Interviewer: The target is an SH3 domain-containing protein from Xanthomonadales.

Target sequence: MKRAVVIAPHRAPDRPPVRVEPGDSVTLGERDSEWPQFVWTSLATGLGGWMPSVLFDREEGEATATQPCDTRELDADEGDTLLLHHELAGWWWAENMQGTSGWIPTRVLRILEDSQSEET

Starting minibinder: NKPYTLEEGRKAKEWLNEKYEEGMELFYKLIEEGKSPEEIRRIMIELVAKYEKEFRKKFPGKSLAEMFRLERILRDMEKILKELQ

Structure prediction before any mutation:
């Protein structure tokens, strides 16, 4: 698990994140030939968005999520220390020192490669 | 707030494609001007941060996928810079 220092502020949008849990039913629609890893996804709540197509048991039509996805972003200030869990497409799923997790772009981070000995 | 529609999703995607082309055009111009990789990274990171702010004003409540699409500028820049070093 890597650590990072925030080098520029990041603010999550004011809108609620989109969440999908394994077993959720969705309707899959348009795909982008130039960006085939994403598909237009409509949730039962009426919310829609482009989501990774690998989350689902089908490529189109009525599908079931097989993996979780949360689009929540992490508020951060310059100087904050974060734990970095998983990277996707230039963003990290990260955790702050208060235990809050969310997505933050790599470009606002300085990753600490040799921080393995910081534990008590 | 209003649900995000497929039409808005298509418009957002088209906007991001335009910014990708604009960003890559600037990137190649900076290479032609002989700027160092470090200076190019700084300029391009600032550009992508600016595009993110503009995107969120124009398309409020958009999913994280659109932000991943925007980061392709920096991913492709890094691939090319590595080949030049």
């Amino acid at each position: 698990m890597k650590r990072a220092v925030v080098i520029a502020p990041h603010r999550a949008p004011d809108r609620p994140p989109v969440r999908v849990e394994p077993g959720d039913s969705v309707t899959l629609g348009e795909r982008d030939s130039e960006w085939p890893q994403f598909v237009w996804t409509s949730l039962a709540t009426g919310l829609g968005g482009w989501m990774p197509s690998v989350l689902f048991d089908r490529e189109e039509g009525e599908a079931t999520a097989t993996q979780p996805c949360d689009t929540r972003e992490l508020d951060a200030d310059e100087g904050d220390t974060l734990l970095l869990h998983h990277e996707l497409a230039g963003w990290w799923w990260a955790e702050n020192m208060q235990g809050t997790s969310g997505w933050i772009p790599t470009r606002v981070l300085r990753i600490l490669e040799d921080s393995q000995s910081e534990e008590t | 707030n209003k649900p995000y529609t497929l039409e808005e999703g298509r418009k957002a995607k088209e906007w991001l494609n335009e910014k990708y082309e604009e960003g890559m055009e600037l990137f190649y111009k900076l290479i032609e001007e002989g700027k160092s990789p470090e200076e190019i990274r700084r300029i391009m990171i600032e550009l992508v941060a600016k595009y993110e702010k503009e995107f969120r004003k124009k398309f409020p409540g958009k999913s994280l996928a659109e932000m991943f699409r925007l980061e392709r500028i920096l991913r492709d820049m890094e691939k090319i810079l590595k080949e030049l070093q």

Designer: All structures and binding changes here are computed predictions, with no measurement to confirm them.

Interviewer: The first mutant changes binder proline 60 to tyrosine. What happens?

Designer: This loop proline rests against target Arg15 and hydrogen-bonds to it through the backbone. The substitution is predicted to be harmless but no gain, so the baseline stays. Tyr60 still touches Arg15 without that bond, and new contacts from binder Ser63 and Leu64 may compensate.

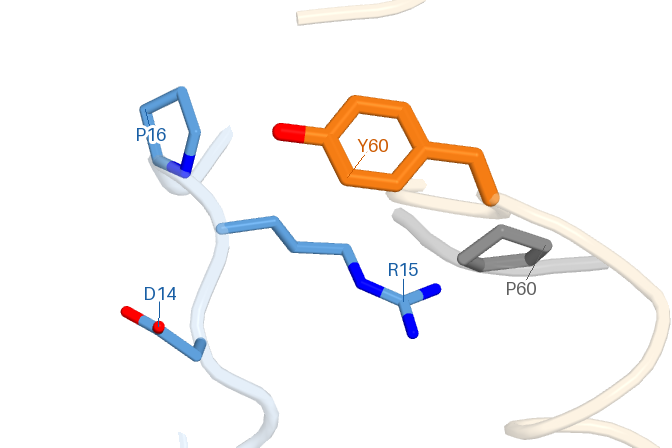
Proline 60 to tyrosine, with the old side chain gray, the new one orange, and target Asp14, Arg15 and Pro16 blue. Throughout, dashed lines are the polar contacts of just the one model drawn; the description keeps to bonds found in a majority of the models.

Interviewer: What about proline 3 to alanine?

Designer: Pro3, in a loop, only grazes target Gly46 and Leu47. The mutant is less likely to bind, by the model. Alanine grazes the same pair, so contacts don't explain it; proline's stiffness may matter.

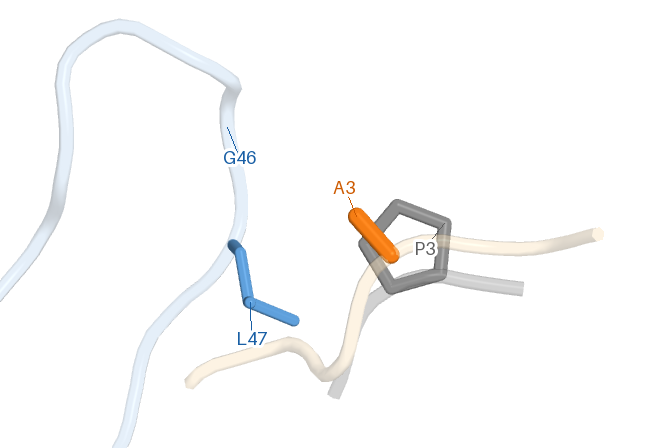
Proline 3 to alanine, beside target Gly46 and Leu47.

Interviewer: And glutamate 52 to proline, together with glutamate 66 to asparagine?

Designer: Glu52, in helix 2, forms a salt bridge with target Arg107 and lies near the like-charged target Glu73. Glu66, in helix 3, leans on target Trp50. The pair is predicted to be very damaging, and no reliable bound arrangement emerges. Proline could disrupt the helix, but neither substitution is isolated.

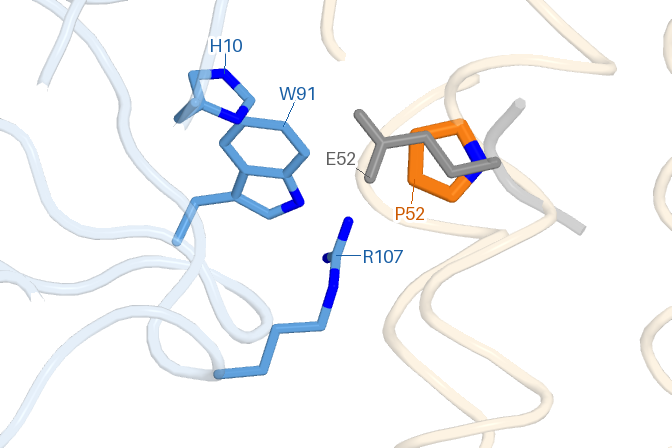
Glutamate 52 to proline, with target His10, Trp91 and Arg107.

Interviewer: How does leucine 74 to arginine fare?

Designer: Leu74, in helix 3, lies against target Arg107. This change is predicted to destabilize the complex severely. The binder can't be placed with confidence, plausibly because two positive charges would meet.

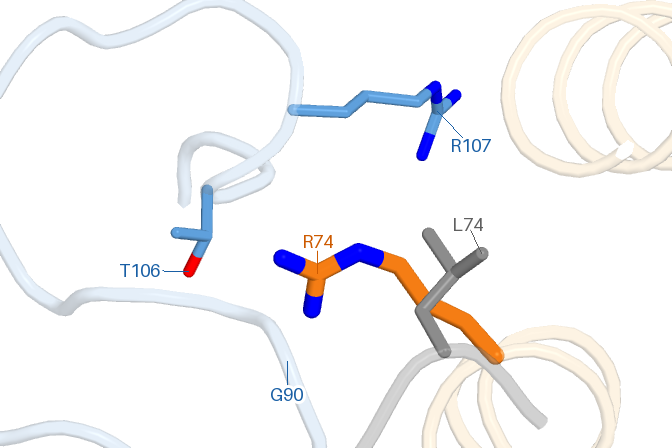
Leucine 74 to arginine, near target Gly90, Thr106 and Arg107.

Interviewer: In the same helix, what about glutamate 71 to methionine?

Designer: Glu71 touches and hydrogen-bonds to target Trp91, and forms a salt bridge with target Arg107. By the model, the mutant is far less likely to bind. Its position on the target is uncertain, probably because methionine can replace neither polar interaction.

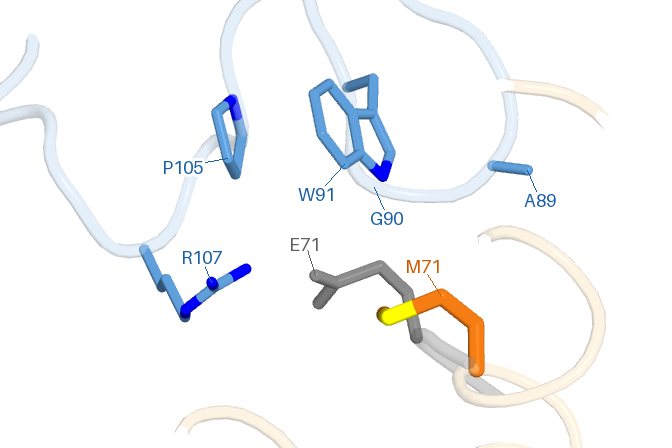
Glutamate 71 to methionine, with target Gly90, Trp91 and Arg107.

Interviewer: What does threonine 5 to valine do?

Designer: This loop threonine just brushes target Trp40. Valine is predicted to be tolerated, without benefit. It makes no lasting target contact, so little seems to be at stake.

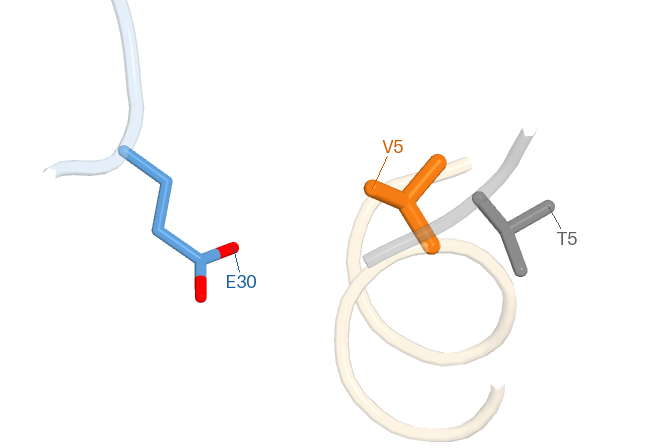
Threonine 5 to valine near target Glu30, with the old binder overlaid on the new pose.

Interviewer: And glycine 9 to serine?

Designer: The backbone of Gly9, in helix 1, hydrogen-bonds to target Trp50. The mutant is about as likely to bind as the baseline, by the model. Serine bonds to Trp50 and touches target Trp40, but binder Pro60 loses its bond to target Arg15, perhaps cancelling the gain.

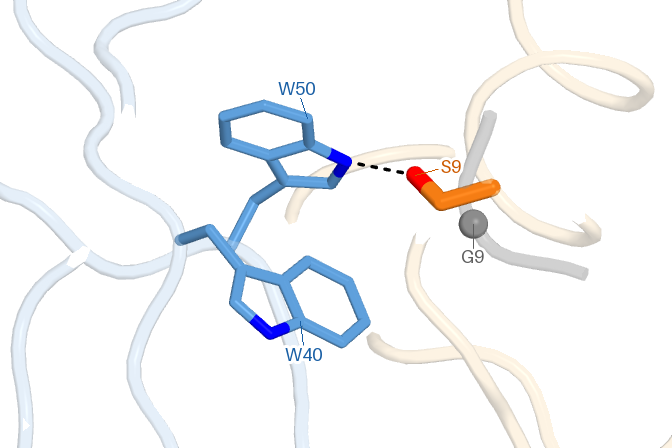
Glycine 9 to serine, beside target Trp40 and Trp50.

Interviewer: What comes of leucine 64 to isoleucine?

Designer: Leu64, in helix 3, nestles among target Thr71, Glu73, Trp91 and Trp103. The swap is predicted to be harmful. Isoleucine keeps only Thr71 and Trp103, although binder Phe68 gains target Trp35. Branching nearer the backbone probably fits this site less well.

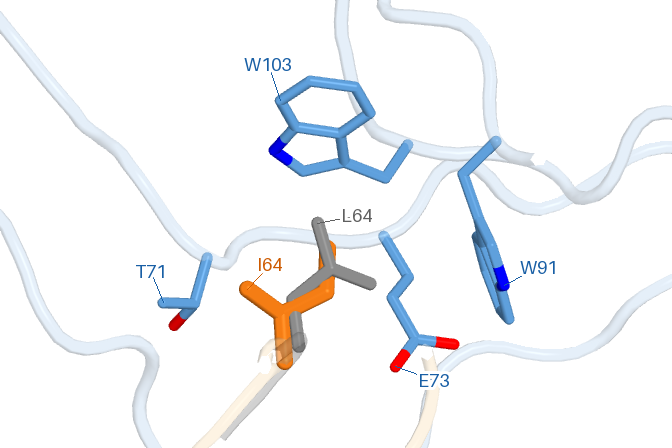
Leucine 64 to isoleucine, among target Thr71, Glu73, Trp91 and Trp103.

Interviewer: Still on the starting design, what about glutamate 8 to aspartate?

Designer: Glu8, in helix 1, has no regular partner on the target. The substitution is predicted to be helpful, and this mutant becomes the baseline. Asp8 has no partner either, and binder Gly9 and Pro60 lose their backbone bonds to the target, so the contacts leave the gain unexplained.

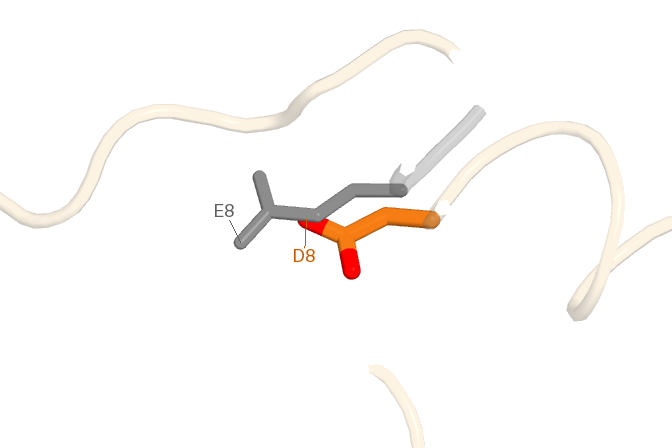
Glutamate 8 to aspartate, with no target residue close enough to draw.

Interviewer: How about leucine 6 to asparagine?

Designer: Leu6, also in helix 1, sits against target Trp40 and Trp50. Asparagine is predicted to destabilize the complex. It hydrogen-bonds to Trp40 but gives up the packing on both rings, which seem to prefer a hydrophobic neighbour. Binder Leu74 also loses target Arg107.

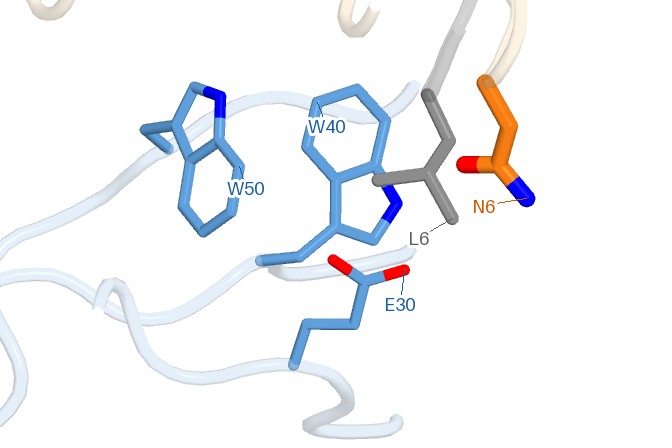
Leucine 6 to asparagine, with target Glu30, Trp40 and Trp50.

Interviewer: And arginine 56 to histidine?

Designer: Arg56, in helix 2, touches target Pro13 and forms a salt bridge with target Glu73. Histidine is predicted to be highly advantageous, and joins Asp8 in the baseline. It keeps the Pro13 contact, while its backbone and that of binder Phe59 hydrogen-bond to target Arg15. Binder Lys62 takes over the bridge to Glu73, though some contacts with target Trp91 and Trp103 go. The shorter side chain may let the adjoining loop settle against the target.

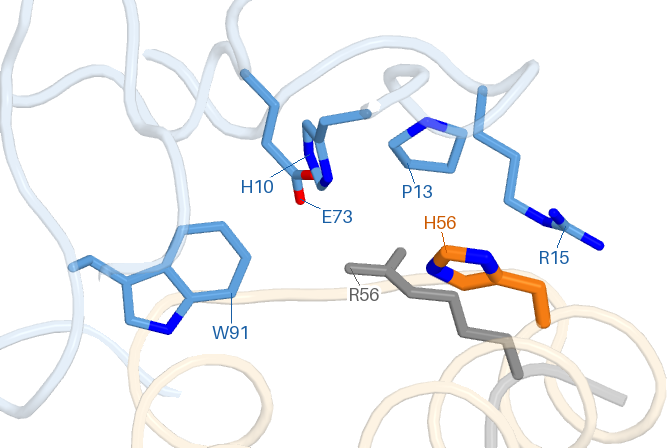
Arginine 56 to histidine, with target Pro13, Arg15 and Glu73.

Interviewer: What does proline 60 to tyrosine do on this baseline?

Designer: Here the Pro60 backbone again bonds to target Arg15. The substitution is now predicted to be very harmful. Tyr60 lies against target Arg15 and Pro16 without that bond, and binder Leu64 and Glu71 lose target Phe38 and Gly90, respectively. Since it was neutral earlier, its effect seems to depend on its surroundings.

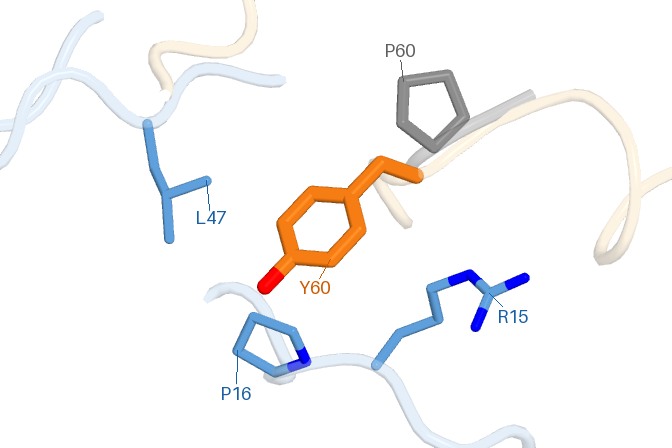
Proline 60 to tyrosine, near target Arg15, Pro16 and Leu47.

Interviewer: What about phenylalanine 68 to methionine?

Designer: Phe68, in helix 3, contacts target Trp35, Phe38, Leu88, Ala89 and Trp91. The mutant is much less likely to bind, by the model. Methionine trades Trp35 for target Trp103, and binder Lys13 and Asn17 lose hydrogen bonds to target Ser33 and Glu34. A flexible chain probably fills this aromatic pocket less well than a flat ring.

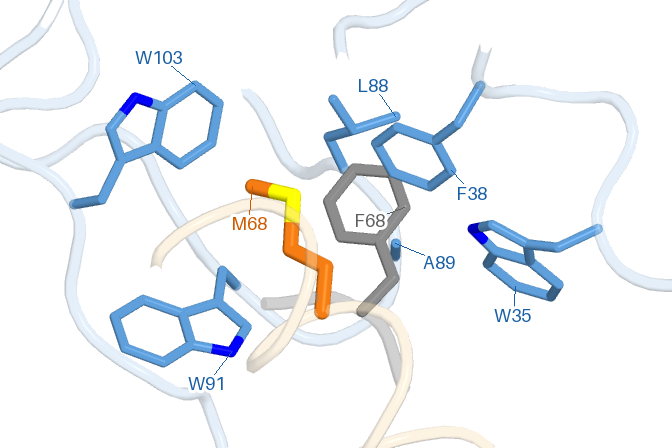
Phenylalanine 68 to methionine, among target Trp35, Phe38, Trp91 and Trp103.

Interviewer: And phenylalanine 68 to methionine combined with proline 37 to glutamate?

Designer: Phe68 starts in that same pocket, while Pro37, in helix 2, has no persistent target contact. The pair is predicted to be damaging, though less so than methionine alone. Met68 reaches target Trp103 but loses both Trp35 and Phe38. Glu37 stays off the interface, so its contacts don't explain the milder loss.

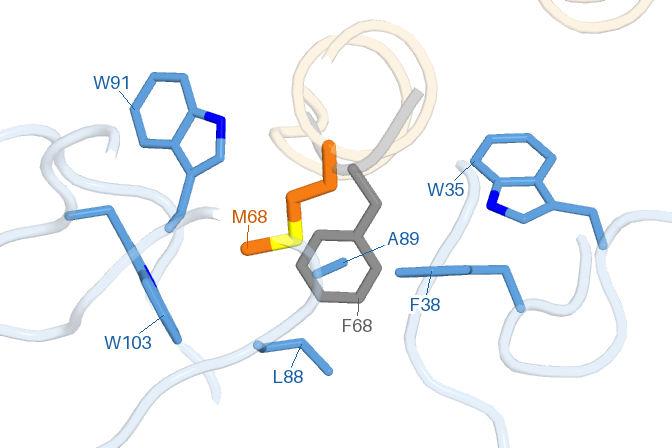
Phenylalanine 68 to methionine in the double mutant, with target Trp35, Phe38, Leu88 and Trp91.

Interviewer: How do glutamate 66 to leucine and glutamate 71 to aspartate do together?

Designer: Glu66 now only skims target Trp50, while Glu71 touches target Gly90, Trp91 and Arg107, with a salt bridge to the last. The combination is predicted to destabilize the complex greatly, leaving no trustworthy structure. Aspartate may be too short for that bridge, which would fit the methionine result at 71, but Leu66 could also be responsible.

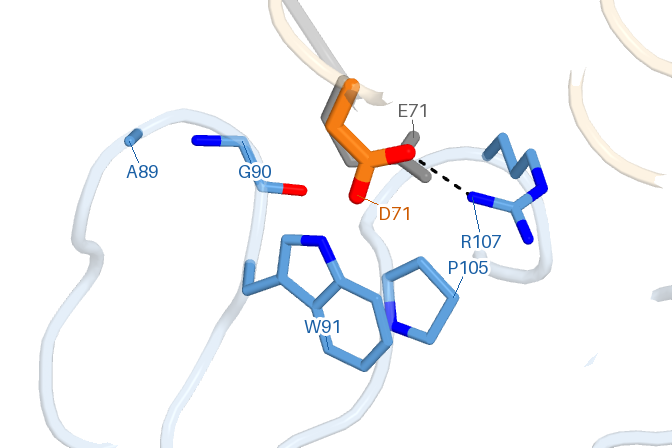
Glutamate 71 to aspartate, with target Gly90, Trp91 and Arg107.

Interviewer: What about proline 60 to tyrosine with glutamate 66 to aspartate?

Designer: Pro60 has its backbone bond to target Arg15, and Glu66 its faint contact with target Trp50. This pair is predicted to stabilize the complex, and both are kept. Tyr60 rests on target Arg15 and Leu47, while Asp66 still only skims Trp50. Binder Tyr4 gains contact with Leu47 and backbone-to-backbone hydrogen bonds with target Gly46 and Gly48, though binder Ser63 loses its bond to Trp50. That new pairing with a target strand may explain the gain. Tyr60 alone is predicted to be very harmful on this baseline, so Asp66 seems to change how it fits, but no mutant tests Asp66 alone.

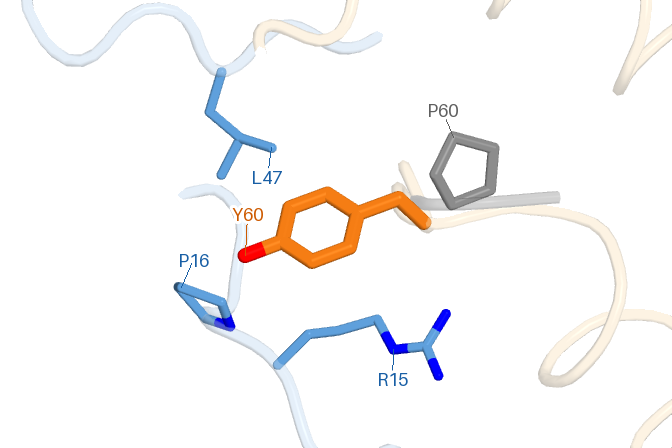
Proline 60 to tyrosine in the double mutant, with target Arg15, Pro16 and Leu47.

Interviewer: Which design is best overall?

Designer: That one, carrying glutamate 8 to aspartate, arginine 56 to histidine, proline 60 to tyrosine and glutamate 66 to aspartate. By the model, it is far more likely to bind than the start, and its interface is predicted with confidence.

Final sequence: NKPYTLEDGRKAKEWLNEKYEEGMELFYKLIEEGKSPEEIRRIMIELVAKYEKEFHKKFYGKSLADMFRLERILRDMEKILKELQ

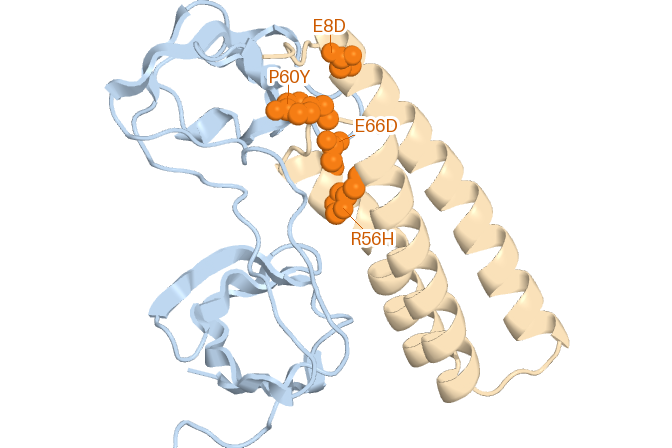
The whole final complex, with the target pale blue, the binder pale orange and side chains that differ from the start as orange spheres.

Interviewer: So what does this target want from a binder?

Designer: The predictions favor well-shaped hydrophobic side chains against its aromatic surface: binder Leu6 on target Trp40 and Trp50, leucine over isoleucine at binder position 64, and the ring of binder Phe68 by target Trp35 and Phe38. Around target Arg107, they favor binder Glu71 and Leu74, with Glu52 adding a salt bridge. Binder Arg10, Lys13 and Arg69 pair with the target's acidic Glu30, Asp32 and Glu34, though no mutant tests them. Near target Pro13 and Arg15, histidine at binder position 56 is strongly favored, along with backbone hydrogen bonds to Arg15.

On the binder, the predictions argue against a polar residue at 6, a positive charge at 74, methionine at 68 or 71, and alanine in place of Pro3. They favor Asp8 for no visible reason, and Tyr60 only alongside Asp66, so a substitution needs judging afresh whenever its surroundings change.